The target was the pentacotripeptide-repeat region of a PRORP domain-containing protein from wheat (Triticum aestivum).

Target sequence: MKAALDVLQLMKKNGVNPNVQIFNVVIHGFCCDSKVHQAMAFLTQMVGAGLSPNTVTFNPLISGHCSMGEIKIAIQLLGLMEDYGVLPDRQTYAIFIDAHCEAD

Starting minibinder sequence: MSEELRARKKKFRANFPNAEAEEFEKLHRLGSRAIEMMDKSDRSEEEKKDFREFIEDLNIILKELIKELKAQ

This is the structural model for those sequences.
Amino acid sequence: MKAALDVLQLMKKNGVNPNVQIFNVVIHGFCCDSKVHQAMAFLTQMVGAGLSPNTVTFNPLISGHCSMGEIKIAIQLLGLMEDYGVLPDRQTYAIFIDAHCEAD
Amino acid sequence: MSEELRARKKKFRANFPNAEAEEFEKLHRLGSRAIEMMDKSDRSEEEKKDFREFIEDLNIILKELIKELKAQ
């Protein structure tokens, strides 16, 4: 995560436009660290930079919210994914079934 | 419903113990849209069929959860 953020900063400093791949690495890293709400800010930055999110962008975000029991937000992201014309697949929907809940 | 689907329903419900029927209803509607998107895609017919069958199984679970929540 820190290395990916350093690369993103270096690209901006050297006048290199960030791409979808570096944003996906940053987003995934924040989701893995249970910082899914911070990862959402990078989705916003990605779109604001004129980049198009893809399935690799959305799946970690949906998984992160499911892991936190935030089904309403996860469903909103799924709807946004479809609104962008990004094809949800079996893996995307399997996240809702396989998400961990420790409440029981 | 099969024992496999019942186990999946139990796990799904445990993952979202505070979810309301409205949320499951929206997920059901989004699944229908996803089938349409998959059918229009250039994915293989085998993948389209597998996806449809997966969503149909999910819809069975969602209908049961909605029914249970509305009965409470």

All structures and effects on binding described here came from computation rather than experiment.

The first candidate put leucine in place of the binder's Arg33, which lay against target Glu82 and formed salt bridges with it and Asp83. The predicted effect was strongly negative, so the starting design remained the parent, the design on which further candidates were built. Leucine only grazed Glu82, and binder Leu30 and Gly31 also lost contacts. Removing a positive charge from this acidic patch was the likely cost.

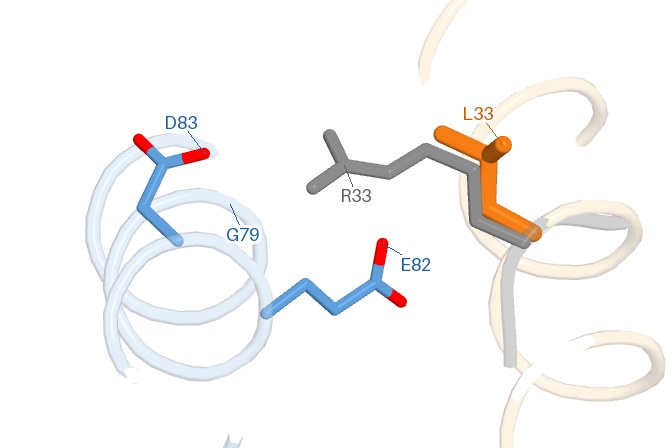
Leucine (orange) in place of Arg33 (gray), with target Gly79, Glu82 and Asp83 (blue). Dashes in these pictures mark polar contacts in a single prediction; the discussion ignores those that don't recur across predictions.

Alanine was tried in place of binder Arg8, which touched target Ile97 and sat near the like-charged Arg90. This was predicted to be harmless, but was not kept. Alanine hardly reached Ile97, so either the contact mattered little or relief of charge repulsion offset its loss.

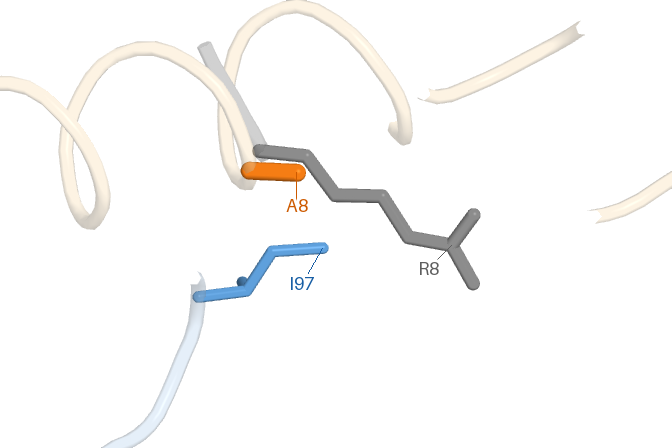
Alanine in place of Arg8, with target Ile97.

In the binder's third helix, phenylalanine went in place of Ile55, which rested on target Tyr93. The substitution was predicted to weaken binding and was dropped. The ring found no lasting contact with the target, and its bulk may have disturbed the neighboring side chains.

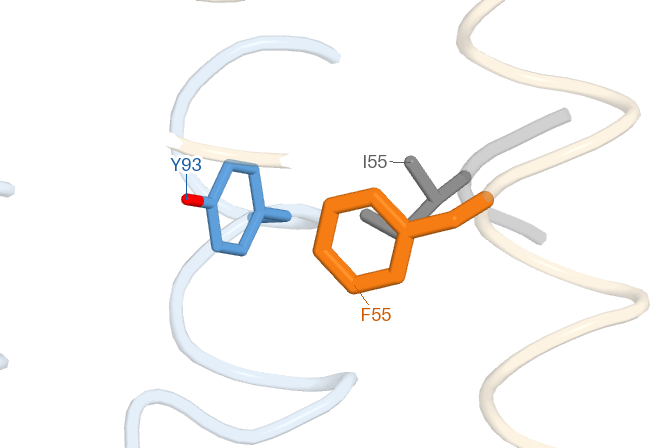
Phenylalanine in place of Ile55, with target Tyr93.

The next candidate had glycine in place of binder Leu27, which touched target Ile75 and Phe96, and serine in place of binder Arg43, a loop residue against target Leu87. The pair was predicted to be very harmful, and the parent stood. No reliable bound arrangement emerged, leaving no contacts to interpret. Glycine could have removed hydrophobic packing and loosened the second helix, but its share of the damage was unknown.

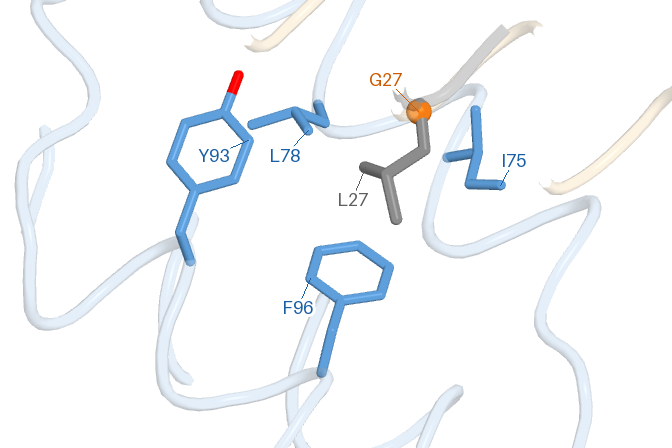
Glycine in place of Leu27, overlaid on the parent's pose, with target Ile75, Leu78, Tyr93 and Phe96.

Asparagine went in place of Phe16, a binder loop residue nestled among target Cys66, Gly69, Ile71 and Phe96. Binding was predicted to weaken greatly, and the candidate was discarded. Asparagine kept Ile71 and hydrogen-bonded to the Phe96 backbone, while binder Phe24 and Leu27 lost contacts. A small polar group apparently could not replace the ring's broad packing.

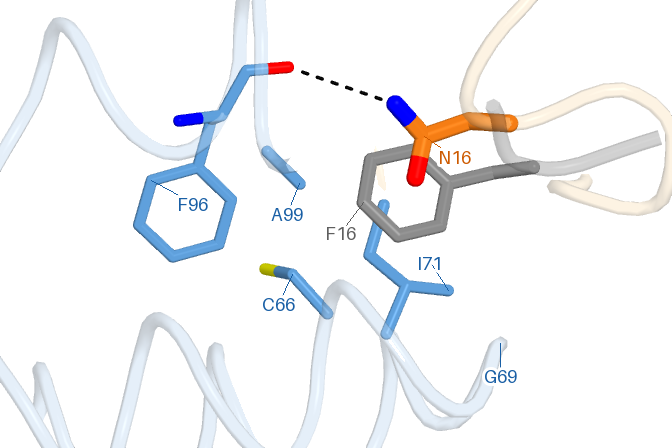
Asparagine in place of Phe16, with target Cys66, Gly69, Ile71 and Phe96.

At the end of the binder's first helix, lysine was tried in place of Asn15, which touched target Ala99. The predicted effect was positive, and this candidate became the parent. Lysine lay against target Cys66 and hydrogen-bonded to the Ile95 backbone, while binder Ile61 reached target Ile97. The longer side chain probably engaged surface that asparagine could not.

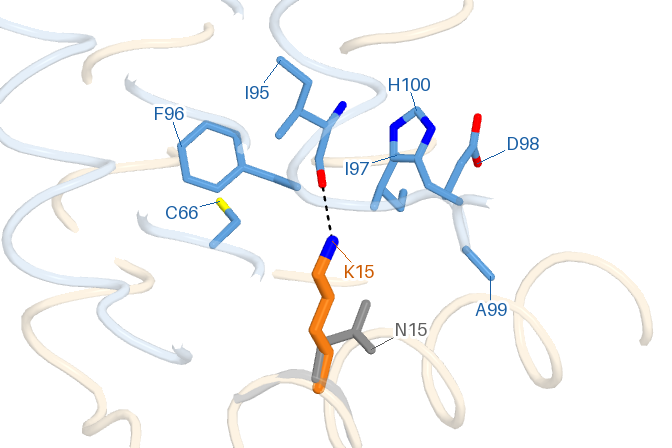
Lysine in place of Asn15, with target Cys66, Ile95, Asp98 and Ala99.

Methionine in place of binder Phe12, which touched target Phe96 and Ile97, came with arginine in place of binder Met37, which touched target Glu82, Gly85, Leu87 and Pro88. Together they were predicted to strengthen binding, and both were carried forward. Met12 only brushed Phe96, whereas Arg37 retained Glu82 and Leu87 and hydrogen-bonded to the target's Val86 backbone. That bond may have helped, but packing was also lost at binder Leu27 and Leu30, and neither substitution could be credited alone.

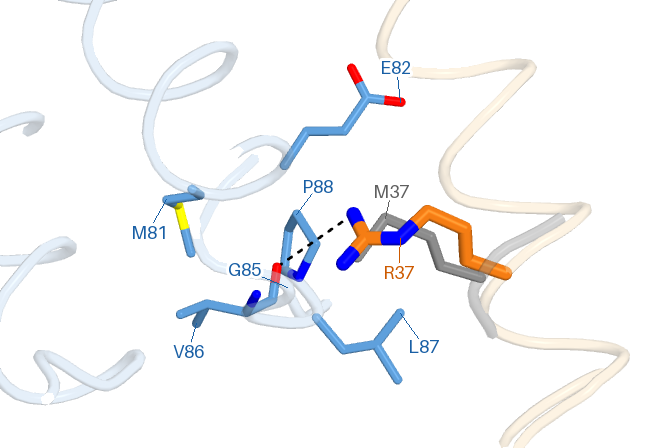
Arginine in place of Met37, with target Glu82, Val86 and Leu87.

The binder's second helix then received aspartate in place of Glu23, which touched target Ile71, Lys72 and Ile75, and valine in place of Met38, which touched target Leu87. This combination was predicted to be helpful and became the parent. Binder Asp23 and Glu20 formed salt bridges with Lys72, and binder Met12 settled onto target Phe96 and Ile97. The binder's Val38 made little contact, and its Lys15 lost the backbone hydrogen bond. Better charge pairing was a plausible reason, though the substitutions were not separated.

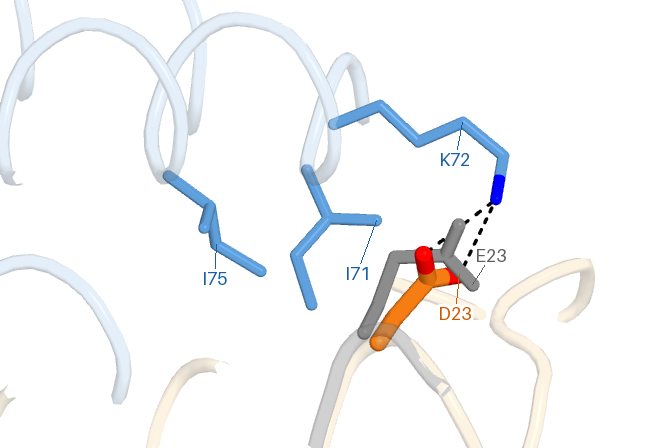
Aspartate in place of Glu23, with target Ile71, Lys72 and Ile75.

Glycine in place of binder Met12, now against target Phe96 and Ile97, was paired with leucine in place of binder Arg37, which engaged target Glu82, Val86 and Leu87. The predicted effect was sharply negative, and neither was kept. Glycine merely grazed target His100, leucine retained only Glu82, and binder Asp50 lost its salt bridge to target Arg90. Lost packing, lost polar bonds and a more flexible first helix could all have contributed.

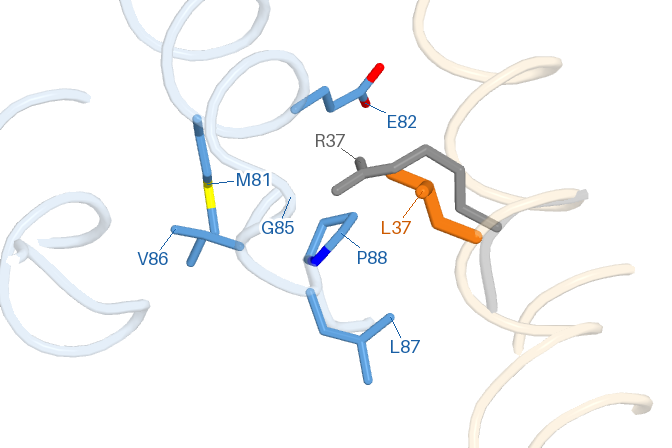
Leucine in place of Arg37, with target Glu82, Val86 and Leu87.

Another candidate carried tyrosine in place of binder Phe16, set among target Cys66, Gly69, Ile71 and Phe96, and methionine in place of binder Arg37, beside target Glu82, Val86 and Leu87. Predicted binding hardly changed, so the parent stayed. Tyrosine preserved the ring's contacts and hydrogen-bonded to the Phe96 backbone. Methionine gave up the Val86 bond but touched target Gly85, perhaps an even trade.

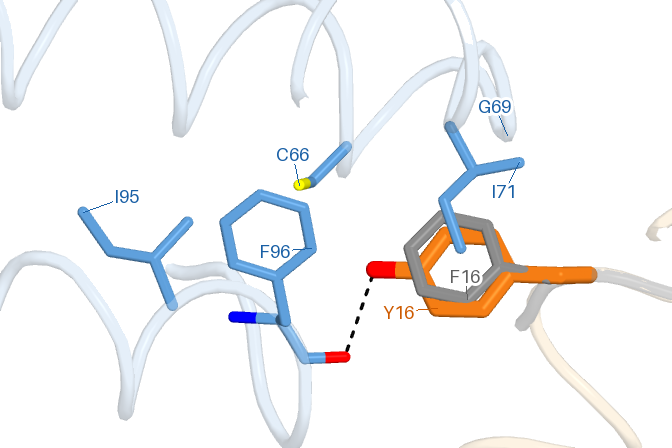
Tyrosine in place of Phe16, with target Cys66, Gly69, Ile71 and Phe96.

Threonine was tried in place of binder Ile55, the neighbor of target Tyr93. It was predicted to be harmless and was not adopted. Like phenylalanine earlier, threonine made no stable target contact. This suggested that the contact was dispensable and that phenylalanine's problem had been its size.

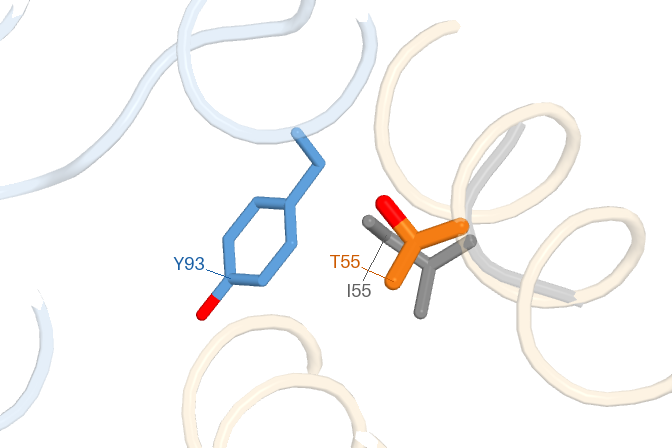
Threonine in place of Ile55, with target Tyr93.

Leucine in place of binder Asp23 was combined with glycine in place of binder Arg33. The old residues formed salt bridges with target Lys72 and Glu82, respectively. The candidate was predicted to weaken binding and was set aside. Leucine still touched Lys72, but glycine had no steady partner, binder Glu20 lost its salt bridge, and binder Met12 lost its packing. Lost charge pairing was a likely cause.

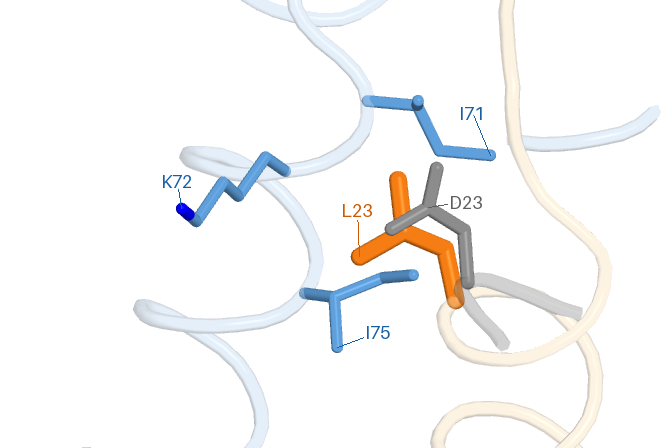
Leucine in place of Asp23, with target Ile71, Lys72 and Ile75.

Next the binder took asparagine in place of Arg37 and isoleucine in place of Arg43. Between them, these arginines hydrogen-bonded to the target backbone at Val86, Leu87 and Pro88. The predicted effect was negative, leaving the parent unchanged. Asparagine touched only Leu87, isoleucine held no lasting contact, and binder Met12 again lost its packing. The replacements probably lacked the reach or the hydrogen-bond donors to hold this target loop.

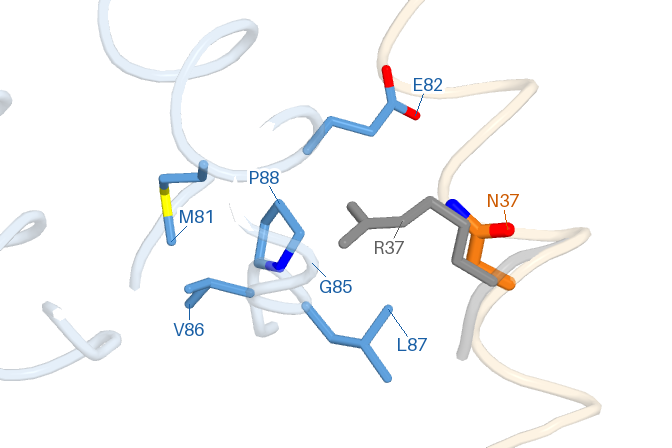
Asparagine in place of Arg37, with target Glu82, Val86, Leu87 and Pro88.

Isoleucine in place of binder Phe16, whose ring met target Cys66, Gly69, Ile71 and Phe96, came with aspartate in place of binder Gly31, which just skimmed target Tyr93. These substitutions were predicted to be harmful and were dropped. Isoleucine kept only Ile71, and aspartate pressed against Tyr93. The loss of the ring, a charge placed against an aromatic surface, or both may have been responsible.

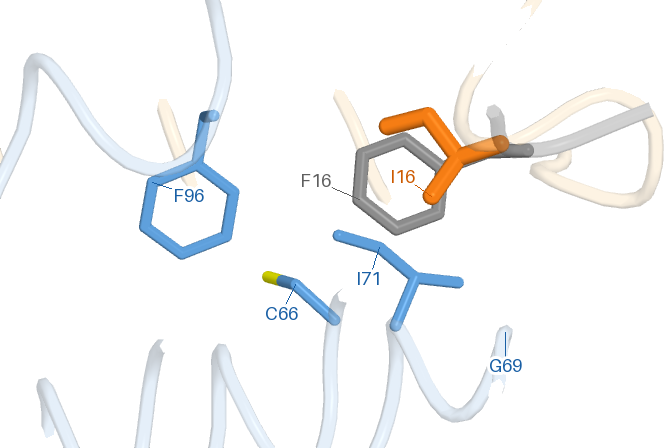
Isoleucine in place of Phe16, with target Cys66, Gly69, Ile71 and Phe96.

Tyrosine in place of binder Phe16 was then tried alone, in the same pocket around target Ile71 and Phe96. The predicted effect was neutral, and the parent was retained. The ring contacts survived and the bond to the Phe96 backbone reappeared, while binder Ala19 lost Ile71. The ring seemed to matter more than the hydroxyl. Comparison with the earlier tyrosine candidate also implied that methionine and arginine served about equally at binder position 37.

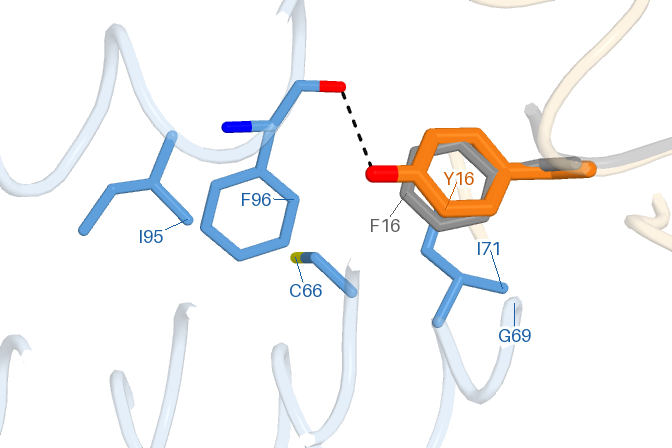
Tyrosine in place of Phe16, with target Cys66, Ile71, Ile95 and Phe96.

Valine went in place of binder Arg8, which still touched target Ile97 and lay near Arg90. This was predicted to be harmless, and the parent stayed. Valine kept the Ile97 contact without the like charge, so the lack of a gain suggested that the repulsion was minor.

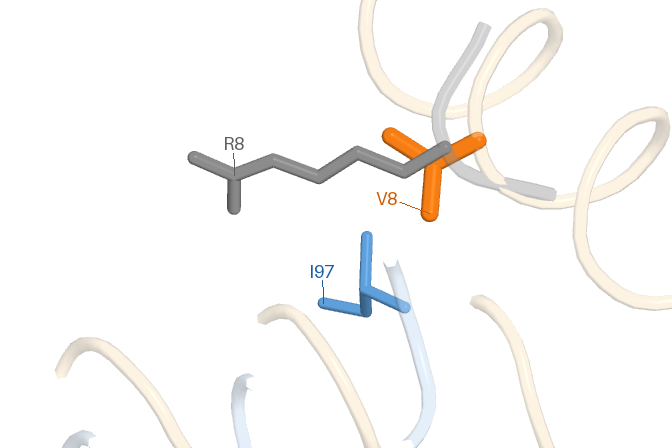
Valine in place of Arg8, with target Ile97.

In the binder's third helix, histidine was put in place of Phe51, which spanned target Pro88, Asp89, Arg90 and Tyr93. Binding was predicted to weaken, and the substitution was not kept. Histidine touched only Asp89, probably because its smaller, more polar ring covered this surface poorly.

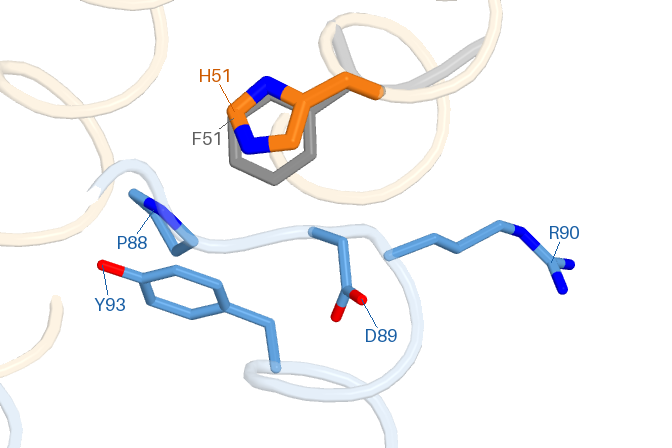
Histidine in place of Phe51, with target Pro88, Asp89, Arg90 and Tyr93.

The best design overall was the parent carrying Met12, Lys15, Asp23, Arg37 and Val38. Together, these substitutions were predicted to strengthen binding greatly over the start, and the interface was modelled with confidence.

Final sequence: MSEELRARKKKMRAKFPNAEAEDFEKLHRLGSRAIERVDKSDRSEEEKKDFREFIEDLNIILKELIKELKAQ

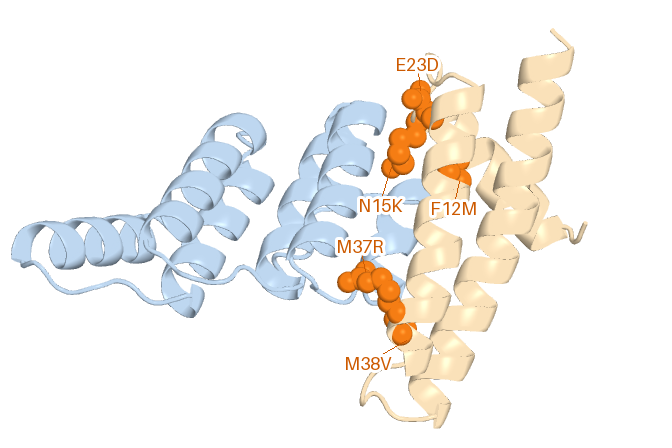
The final complex, with the target pale blue, the binder pale orange and side chains that differ from the start as orange spheres.

The predictions favored aromatic rings at two binder positions: phenylalanine or tyrosine at 16, against target Cys66, Gly69, Ile71 and Phe96, and phenylalanine at 51, against target Pro88, Asp89, Arg90 and Tyr93. Between them, binder Met12, Leu27, Leu30, Phe54 and Leu58 gave hydrophobic cover to target Leu78, Tyr93, Phe96 and Ile97, though none was varied alone.

Around this core, the predictions favored lysine at binder position 15 and arginine at 33, facing target Glu82. With less certainty, since the substitutions came in pairs, they favored aspartate at 23 facing target Lys72, and arginine or methionine at 37 with arginine at 43 along the target loop around Leu87. Binder positions 8 and 55 tolerated smaller residues. The changes to avoid were losing the ring at 16, leucine at 33, histidine at 51, a bulky ring at 55 and, probably, glycine at helical interface positions.